# Mutating an antibody Fv against Pseudomonas HslU

The target is HslU (ATP-binding protein LapA), the ATP-binding subunit of the ATP-dependent Hsl protease from Pseudomonas.

Target sequence, possibly a single domain: MSKIASPVSQARDSYELVGRRIQRLIAAPGVQKVQVVTVARNDDESPEAWQQVLQEIEDTSGVRMERLESGAVRIGWREYCEA

Starting Fv, numbered sequentially along each chain: VH: EVQLVESGGGLVQPGGSLRLSCEASEISFGFYGMNWVRQAPGKGLEWVSIINLFSFTEYADSVKGRFTISRDNSKNTMYLQMNSLRAEDTAVYYCARSEFPGLLDFWGQGTLVTVSS VL: QSVLTQPPSVSAAPGQKVTISCSGSSSNIGDFYVSWYQQLPGTAPKLLIYDNDERPSGIPDRFSGSKSGTSATLGITGLQTGDEADYYCGTYDYIDLYSVFGGGTKLTVL

Here is the predicted structure of the unmutated complex.
């Protein structure tokens, strides 16, 4: 009988899946050239994991985050965030 | 001009630990990321690890679980904590800056790590 | 973690042209930019070509790069004895988020 992962393990896996998806989008060549990306939560992603990942990105120095009316977020860094 | 200076290499026994440092002069760590790349004697380059602008980290499978990359932006310094060292970890370790993912535009001169019994 | 495939060595006479190939996959060279690095004997690598075919300031135009499909090529014309070095291609897998190098090519100028 296979076991269902524990709530702590499921939360960690959900967090890592969202985090890696966002990092993949950020790493794309076109995004790196303009240093801004708009991302939204996928329907199959935990809302809690989504909020945790966004909070950690927002807490990063040199990053700006804008909540859009659709619920998506715009994440910008470096030249996009000209102070 | 950008200069990267590695330090902390040396001779260590198998199973031991070592911490490498990479200090950047003239430029903050505001670029995409900082990497460790190693080169075993007489061999090619092997990418080891990255820490990026967002503090996201990745590791080569060969070191995952044993090495930890970190940084202190206030000191413009990156670190590589190497635990459970093996003979196959013997290499010159370079720090290298990524302007963009996969583009290593500045390299340090390297620090030698020798793992020998 | 994969390694890009390069010939182990190439050689040519001074003044001649040489090409160095780099073979990868759709998840790395096929989808991402290629860089080339020169490592002179006893020194650290340095960036030679980026974004498949761009030269950093200070790199002469006899060094060139190109990419087609899942392969990349470094071209060096007007070979000089000072070009004897190891040459590495490198790229990124932005889907799986790792950097990868070729095995390196030793260039000998006869």
């Amino acid at each position: 009988m296979s076991k269902i992962a524990s709530p702590v393990s499921q939360a960690r896996d959900s967090y890592e899946l969202v985090g890696r998806r966002i990092q993949r989008l950020i790493a794309a060549p076109g995004v790196q050239k303009v240093q801004v990306v708009t991302v939204a939560r996928n329907d199959d992603e935990s809302p809690e994991a989504w909020q945790q990942v966004l909070q950690e990105i927002e807490d990063t120095s040199g990053v700006r985050m804008e909540r859009l009316e659709s619920g998506a977020v715009r994440i910008g860094w470096r030249e996009y965030c000209e102070a | 001009e950008v200069q990267l200076v590695e330090s902390g290499g040396g001779l260590v026994q198998p199973g031991g630990s070592l911490r490498l440092s990479c200090e950047a002069s003239e430029i903050s760590f505001g670029f995409y990321g900082m990497n460790w790349v190693r080169q075993a004697p007489g061999k090619g380059l092997e990418w080891v690890s990255i820490i990026n602008l967002f503090s996201f980290t990745e590791y080569a499978d060969s070191v995952k679980g044993r090495f930890t990359i970190s940084r202190d932006n206030s000191k413009n310094t990156m670190y590589l904590q190497m635990n459970s060292l093996r003979a196959e970890d013997t290499a010159v370790y370079y720090c290298a800056r990524s302007e963009f993912p996969g583009l290593l535009d500045f390299w340090g001169q390297g620090t030698l790590v020798t793992v020998s019994s | 973690q994969s390694v890009l495939t390069q010939p182990p060595s190439v050689s040519a006479a001074p003044g001649q042209k040489v090409t160095i190939s780099c073979s990868g996959s759709s998840s790395n060279i096929g989808d991402f930019y290629v860089s080339w690095y020169q490592q002179l004997p006893g020194t650290a690598p340095k960036l030679l070509i980026y974004d498949n075919d761009e030269r950093p300031s200070g790199i002469p135009d006899r060094f060139s790069g190109s990419k087609s499909g899942t392969s990349a090529t470094l071209g060096i014309t007007g070979l000089q004895t000072g070009d004897e070095a190891d040459y590495y291609c490198g790229t990124y897998d932005y889907i799986d988020l790792y950097s990868v190098f070729g095995g390196g090519t030793k260039l000998t100028v006869l």

All structures and outcomes here are computed predictions, plausible but not verified by measurement.

## H:N52H

The first candidate puts histidine at H:N52 in CDR-H2, which hydrogen-bonds to target Q23. (H: and L: mark the antibody's heavy and light chains; target residues have no prefix.) The predicted effect is positive, and this candidate becomes the baseline, the best design so far.

Histidine packs against Q23, while H:F31 gains contacts with S61, G62 and R78. The benefit may come from these adjustments, despite some lost contacts with A27 and Q32.

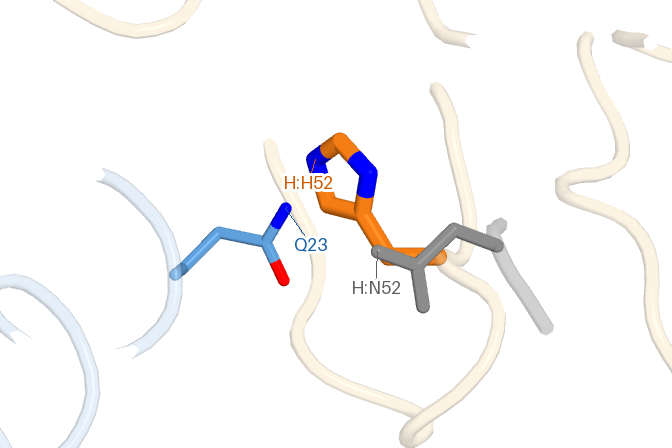
H:N52H beside Q23, with the old side chain gray, the new one orange and the target blue. The close-ups each come from a single predicted structure, whose polar contacts are dashed; the text goes by what most predictions agree on, which may be fewer bonds.

## H:E58W and H:F100S

H:E58 in CDR-H2 forms a salt bridge with R20, and H:F100 in CDR-H3 lies against Q32. Together, the mutations are predicted to impair binding, so neither is kept.

Tryptophan rests on R20 but cannot pair with its charge, and serine still reaches Q32. The lost salt bridge is a plausible cost, although either mutation could be responsible.

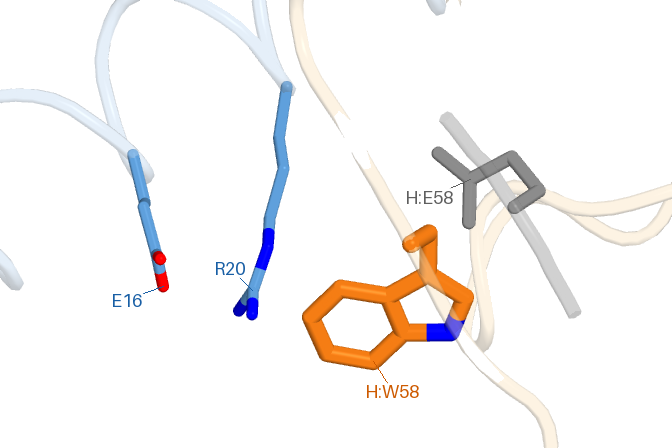
H:E58W with target E16 and R20.

## L:D51F

In CDR-L2, phenylalanine replaces an aspartate that forms a salt bridge with K33. The predicted effect is negative, and the baseline stands.

The ring only grazes Q32 and K33, so it probably offers too little packing to repay the loss of a charge pair.

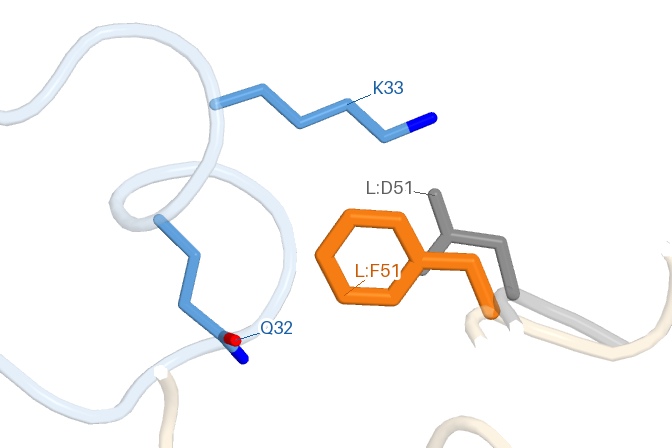
L:D51F near target Q32 and K33.

## L:D31Q and L:L97G

L:D31 in CDR-L1 just brushes P29, whereas L:L97 in CDR-L3 sits against R20, Q23 and R24. This pair of mutations is predicted to impair binding and is dropped.

Glutamine stays as marginal as aspartate, glycine makes no lasting contact, and the antibody shifts. Losing leucine's packing seems the likelier cause, but the pair cannot establish that.

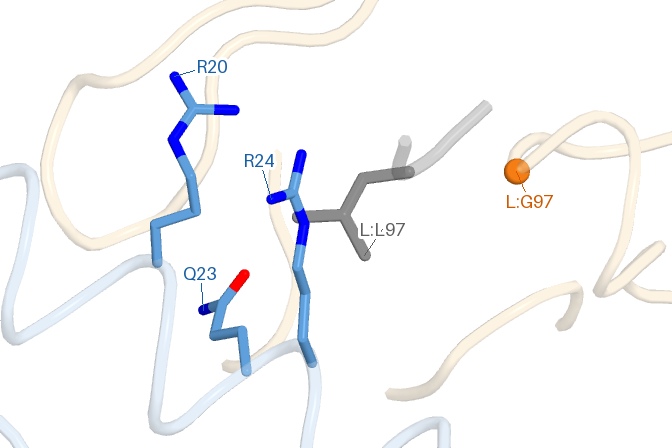
L:L97G opposite target R20, Q23 and R24.

## L:D96E

This mutation lengthens a CDR-L3 acid that only skims R20. Predicted binding is essentially unchanged, so the baseline keeps aspartate.

Glutamate finds no stable partner, suggesting that neither side chain contributes much.

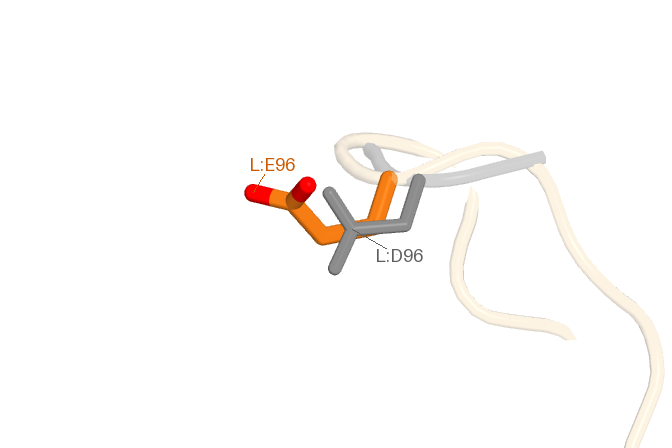
L:D96E, with no target residue close enough to draw.

## H:E58L

The glutamate paired with R20 now changes alone, to leucine. The predicted effect is negative, and glutamate stays.

Leucine has no persistent target contact, the pose moves, and H:F31 loses S61, G62 and R78. Both candidates that remove this charge fare worse, which supports a role for the salt bridge.

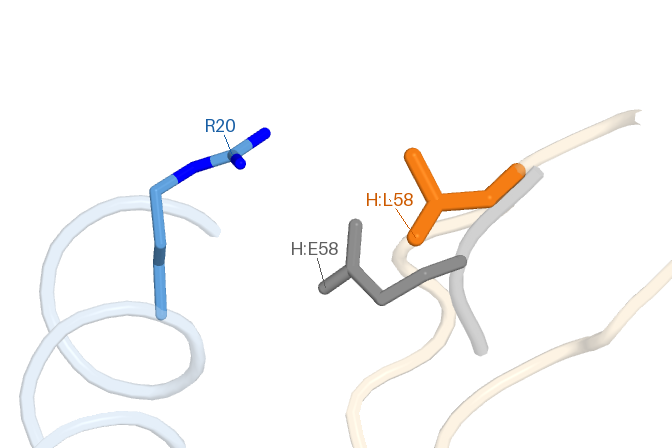
H:E58L beside target R20.

## L:L97Y

Tyrosine replaces the leucine lying against R20, Q23 and R24. The mutation is predicted to impair binding severely and is discarded.

The antibody can no longer be placed reliably on the target, so there are no new contacts to interpret. One possibility is that the ring is too bulky for this site.

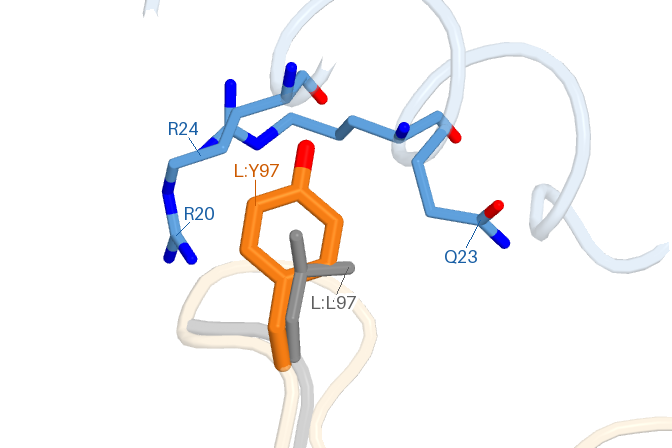
L:L97Y laid onto the baseline pose, with target R20, Q23 and R24.

## H:F56L

In CDR-H2, leucine replaces a phenylalanine that touches G19 and Q23. This is predicted to improve binding, and the mutation joins H:N52H in the baseline.

Leucine keeps both contacts and adds E16 and R20. The pose shifts, bringing H:F54 onto G19 and H:L53 onto T60, while H:F31 trades S61, G62 and R78 for W77. A smaller, branched side chain may fit better along this helix, where G19 leaves room for a close approach.

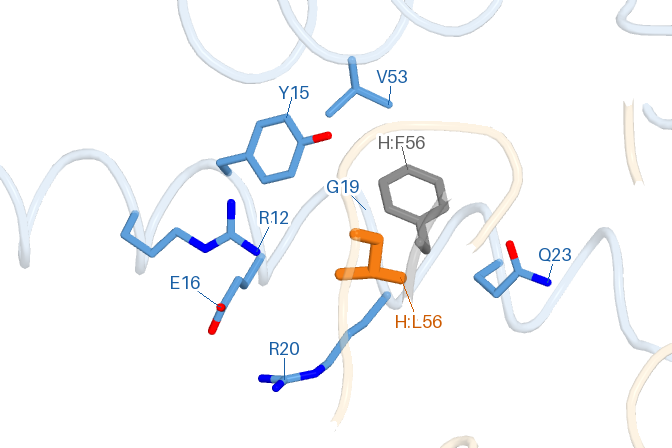
H:F56L among target residues including E16, G19, R20 and Q23.

## H:F29N and H:L53T

H:F29 in CDR-H1 has no consistent target contact, and H:L53 in CDR-H2 rests on T60. Both become smaller and polar. The predicted effect is strongly positive, and both enter the baseline.

Asparagine hydrogen-bonds to S61 and makes a backbone hydrogen bond to R78, while threonine stays on T60. Nearby, H:G30 bonds backbone to backbone with S61, and H:F31 gains I57 and a backbone bond to R78. Better seating of CDR-H1 probably explains the gain, though neither mutation can be credited alone.

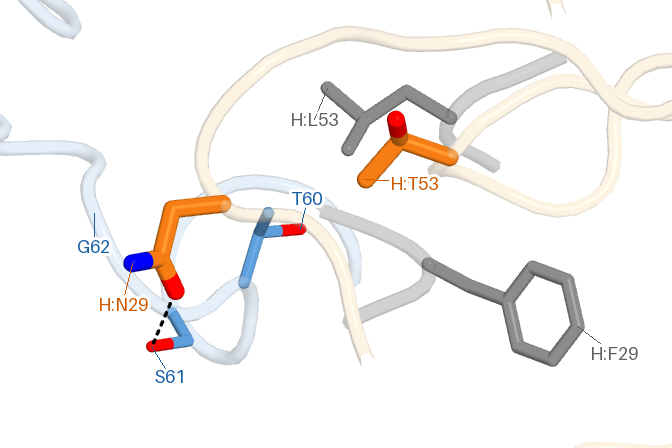
H:F29N and H:L53T near target T60, S61 and G62, with the old binder laid onto the new pose.

## H:S55G

Glycine replaces a CDR-H2 serine that makes backbone hydrogen bonds to R12, Y15 and E56. The predicted effect is neutral, and serine remains.

Glycine only brushes Y15 and E56, but neighboring H:F54 picks up contacts with both, which may compensate.

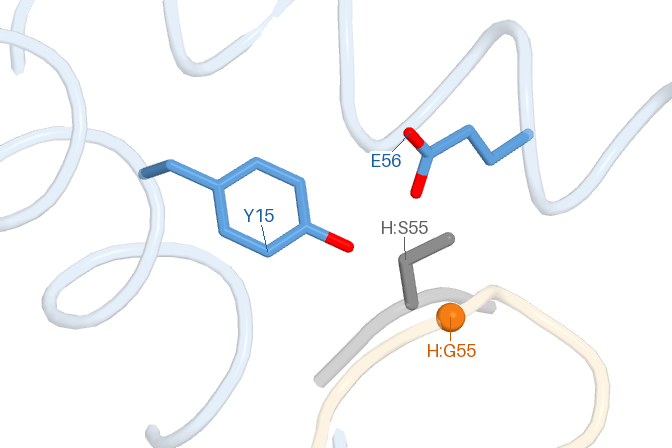
H:S55G with target Y15 and E56.

## L:Y92N

This candidate puts asparagine in place of a CDR-L3 tyrosine that scarcely reaches A27. The predicted effect is strongly negative, leaving the baseline unchanged.

Asparagine makes no lasting contact, but so small a direct loss does not explain the result. H:S55 and H:E99 also lose backbone bonds to the target, hinting that tyrosine supports the heavy-chain loops.

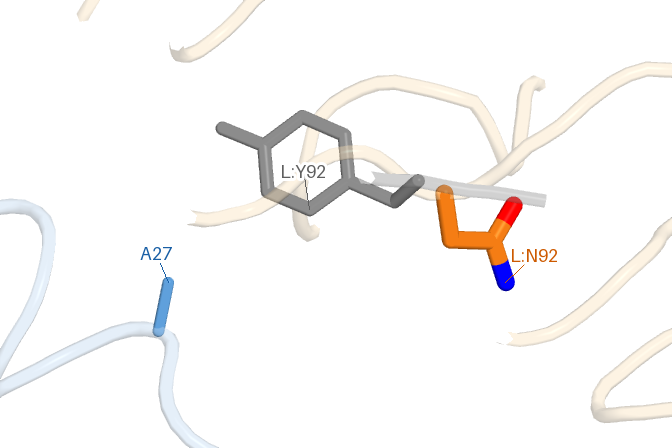
L:Y92N near target A27.

## H:F54V

H:F54 in CDR-H2 spans two helices, touching G19, Q23, V53 and I57. Shrinking it to valine is predicted to impair binding greatly, so phenylalanine is retained.

Valine keeps Q23 and I57 and adds a backbone bond to Y15, but misses G19 and V53. H:N29 and H:G30 also lose their hydrogen bonds. The large ring probably fills this space and steadies the surrounding interface.

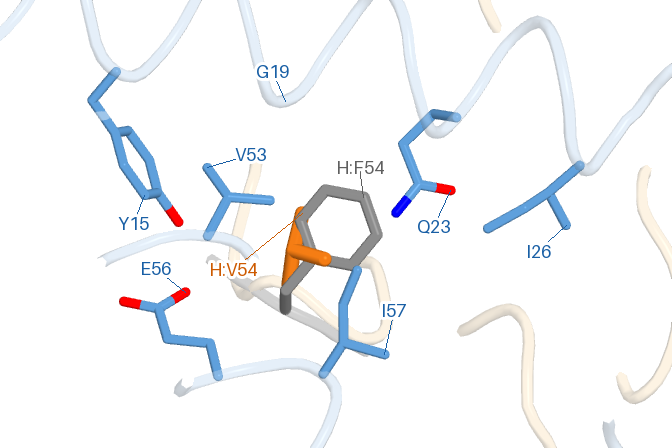
H:F54V among target residues including G19, Q23, V53 and I57.

## H:T57D

Aspartate replaces a CDR-H2 threonine that hydrogen-bonds to R12. The predicted effect is sharply negative, and the mutation is rejected.

Despite their opposite charges, aspartate hardly engages R12, and CDR-H1 loses two backbone bonds to R78. Repulsion from nearby E16 may contribute: a neighboring arginine does not guarantee a salt bridge.

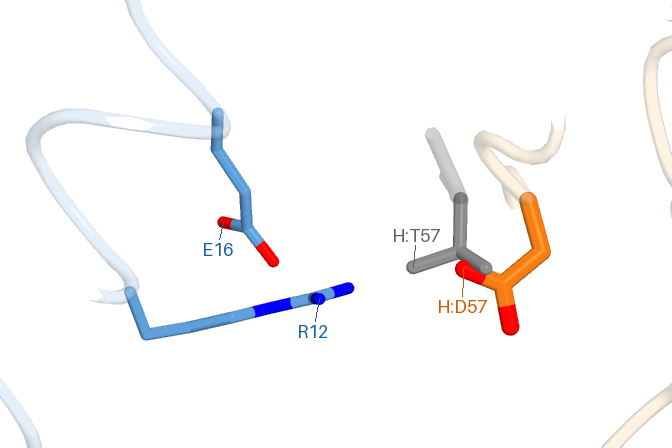
H:T57D with target R12 and E16.

## H:E99W

H:E99 in CDR-H3 holds R78 through a salt bridge and a backbone hydrogen bond. Tryptophan here is predicted to impair binding severely and is not adopted.

No dependable model of the complex emerges. Lost charge and added bulk are both plausible causes.

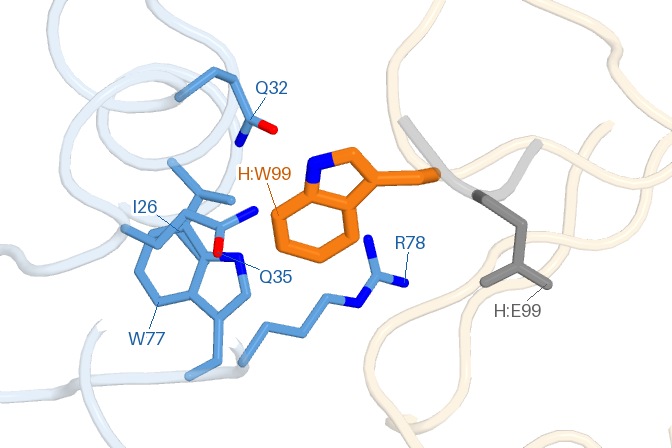
H:E99W laid onto the baseline pose, with target I26, Q32, Q35, W77 and R78.

## H:F100S

This mutation returns alone, on a baseline where H:F100 lightly touches Q32, Q35 and R78. Its predicted effect is strongly negative, so phenylalanine stays.

Serine gains a hydrogen bond to R78, yet H:N29 loses S61 and H:F31 loses I57 and I75. The ring may help position CDR-H1, a role that one new bond would not replace.

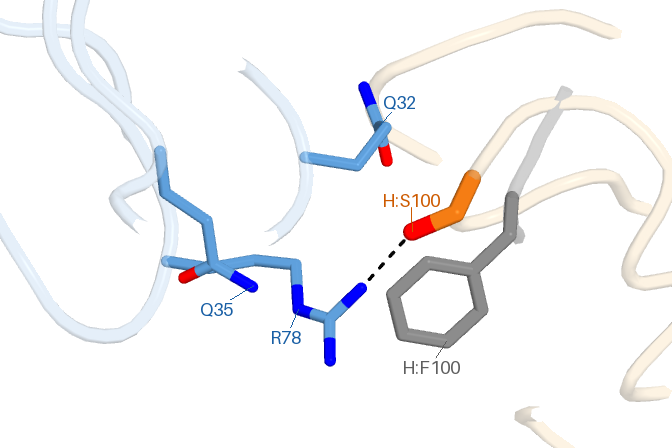
H:F100S beside target Q32, Q35 and R78.

## H:N29S and H:P101Y

H:N29 bonds to S61 and R78, and H:P101 in CDR-H3 lies against A27 and Q32. Replacing both is predicted to impair binding greatly, and the baseline holds.

Serine merely grazes S61 and G62, while tyrosine keeps Q32 but not A27. A shorter polar reach, the loss of proline's rigidity, or both could be responsible.

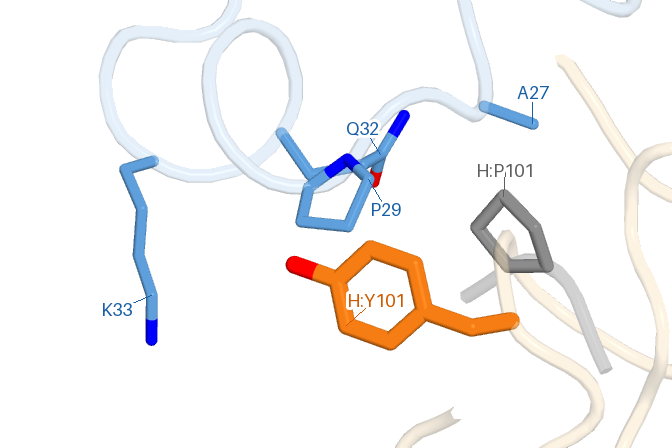
H:P101Y with target A27, P29, Q32 and K33.

## The resulting design

The best design carries H:F29N, H:N52H, H:L53T and H:F56L. It is predicted to bind much better than the starting Fv, through a confidently modelled interface.

Final sequence: VH: EVQLVESGGGLVQPGGSLRLSCEASEISNGFYGMNWVRQAPGKGLEWVSIIHTFSLTEYADSVKGRFTISRDNSKNTMYLQMNSLRAEDTAVYYCARSEFPGLLDFWGQGTLVTVSS VL: QSVLTQPPSVSAAPGQKVTISCSGSSSNIGDFYVSWYQQLPGTAPKLLIYDNDERPSGIPDRFSGSKSGTSATLGITGLQTGDEADYYCGTYDYIDLYSVFGGGTKLTVL

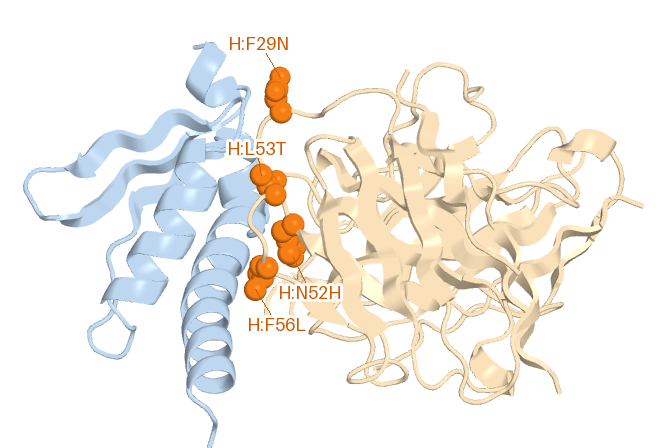
The final complex, with the target pale blue, the binder pale orange and the mutated side chains as orange spheres.

## What this target wants from a binder

The predictions favor a hydrophobic center built on two aromatic rings. H:F31 covers I26, I57, V63, I75 and W77, while H:F54 bridges G19 and Q23 to V53 and I57. Along the helix bearing Q23, they favor histidine at H:52 and medium-sized leucines at H:56 and L:97.

Around this center, they favor matched polar partners: glutamates at H:58 and H:99 for R20 and R78, threonine at H:57 for R12, and aspartate over phenylalanine at L:51, near K33. Asparagine at H:29 and threonine at H:53, supported as a pair, suit the loop containing T60 and S61.

The predictions argue against replacing those acids with hydrophobic residues, shrinking H:F54, or placing tyrosine at L:97 or aspartate at H:57. Small changes at H:55 and L:96 appear tolerated. Sparse contact alone does not make a position free to change, however: L:Y92 and H:F100 hardly meet the target, yet the predictions strongly favor keeping both rings.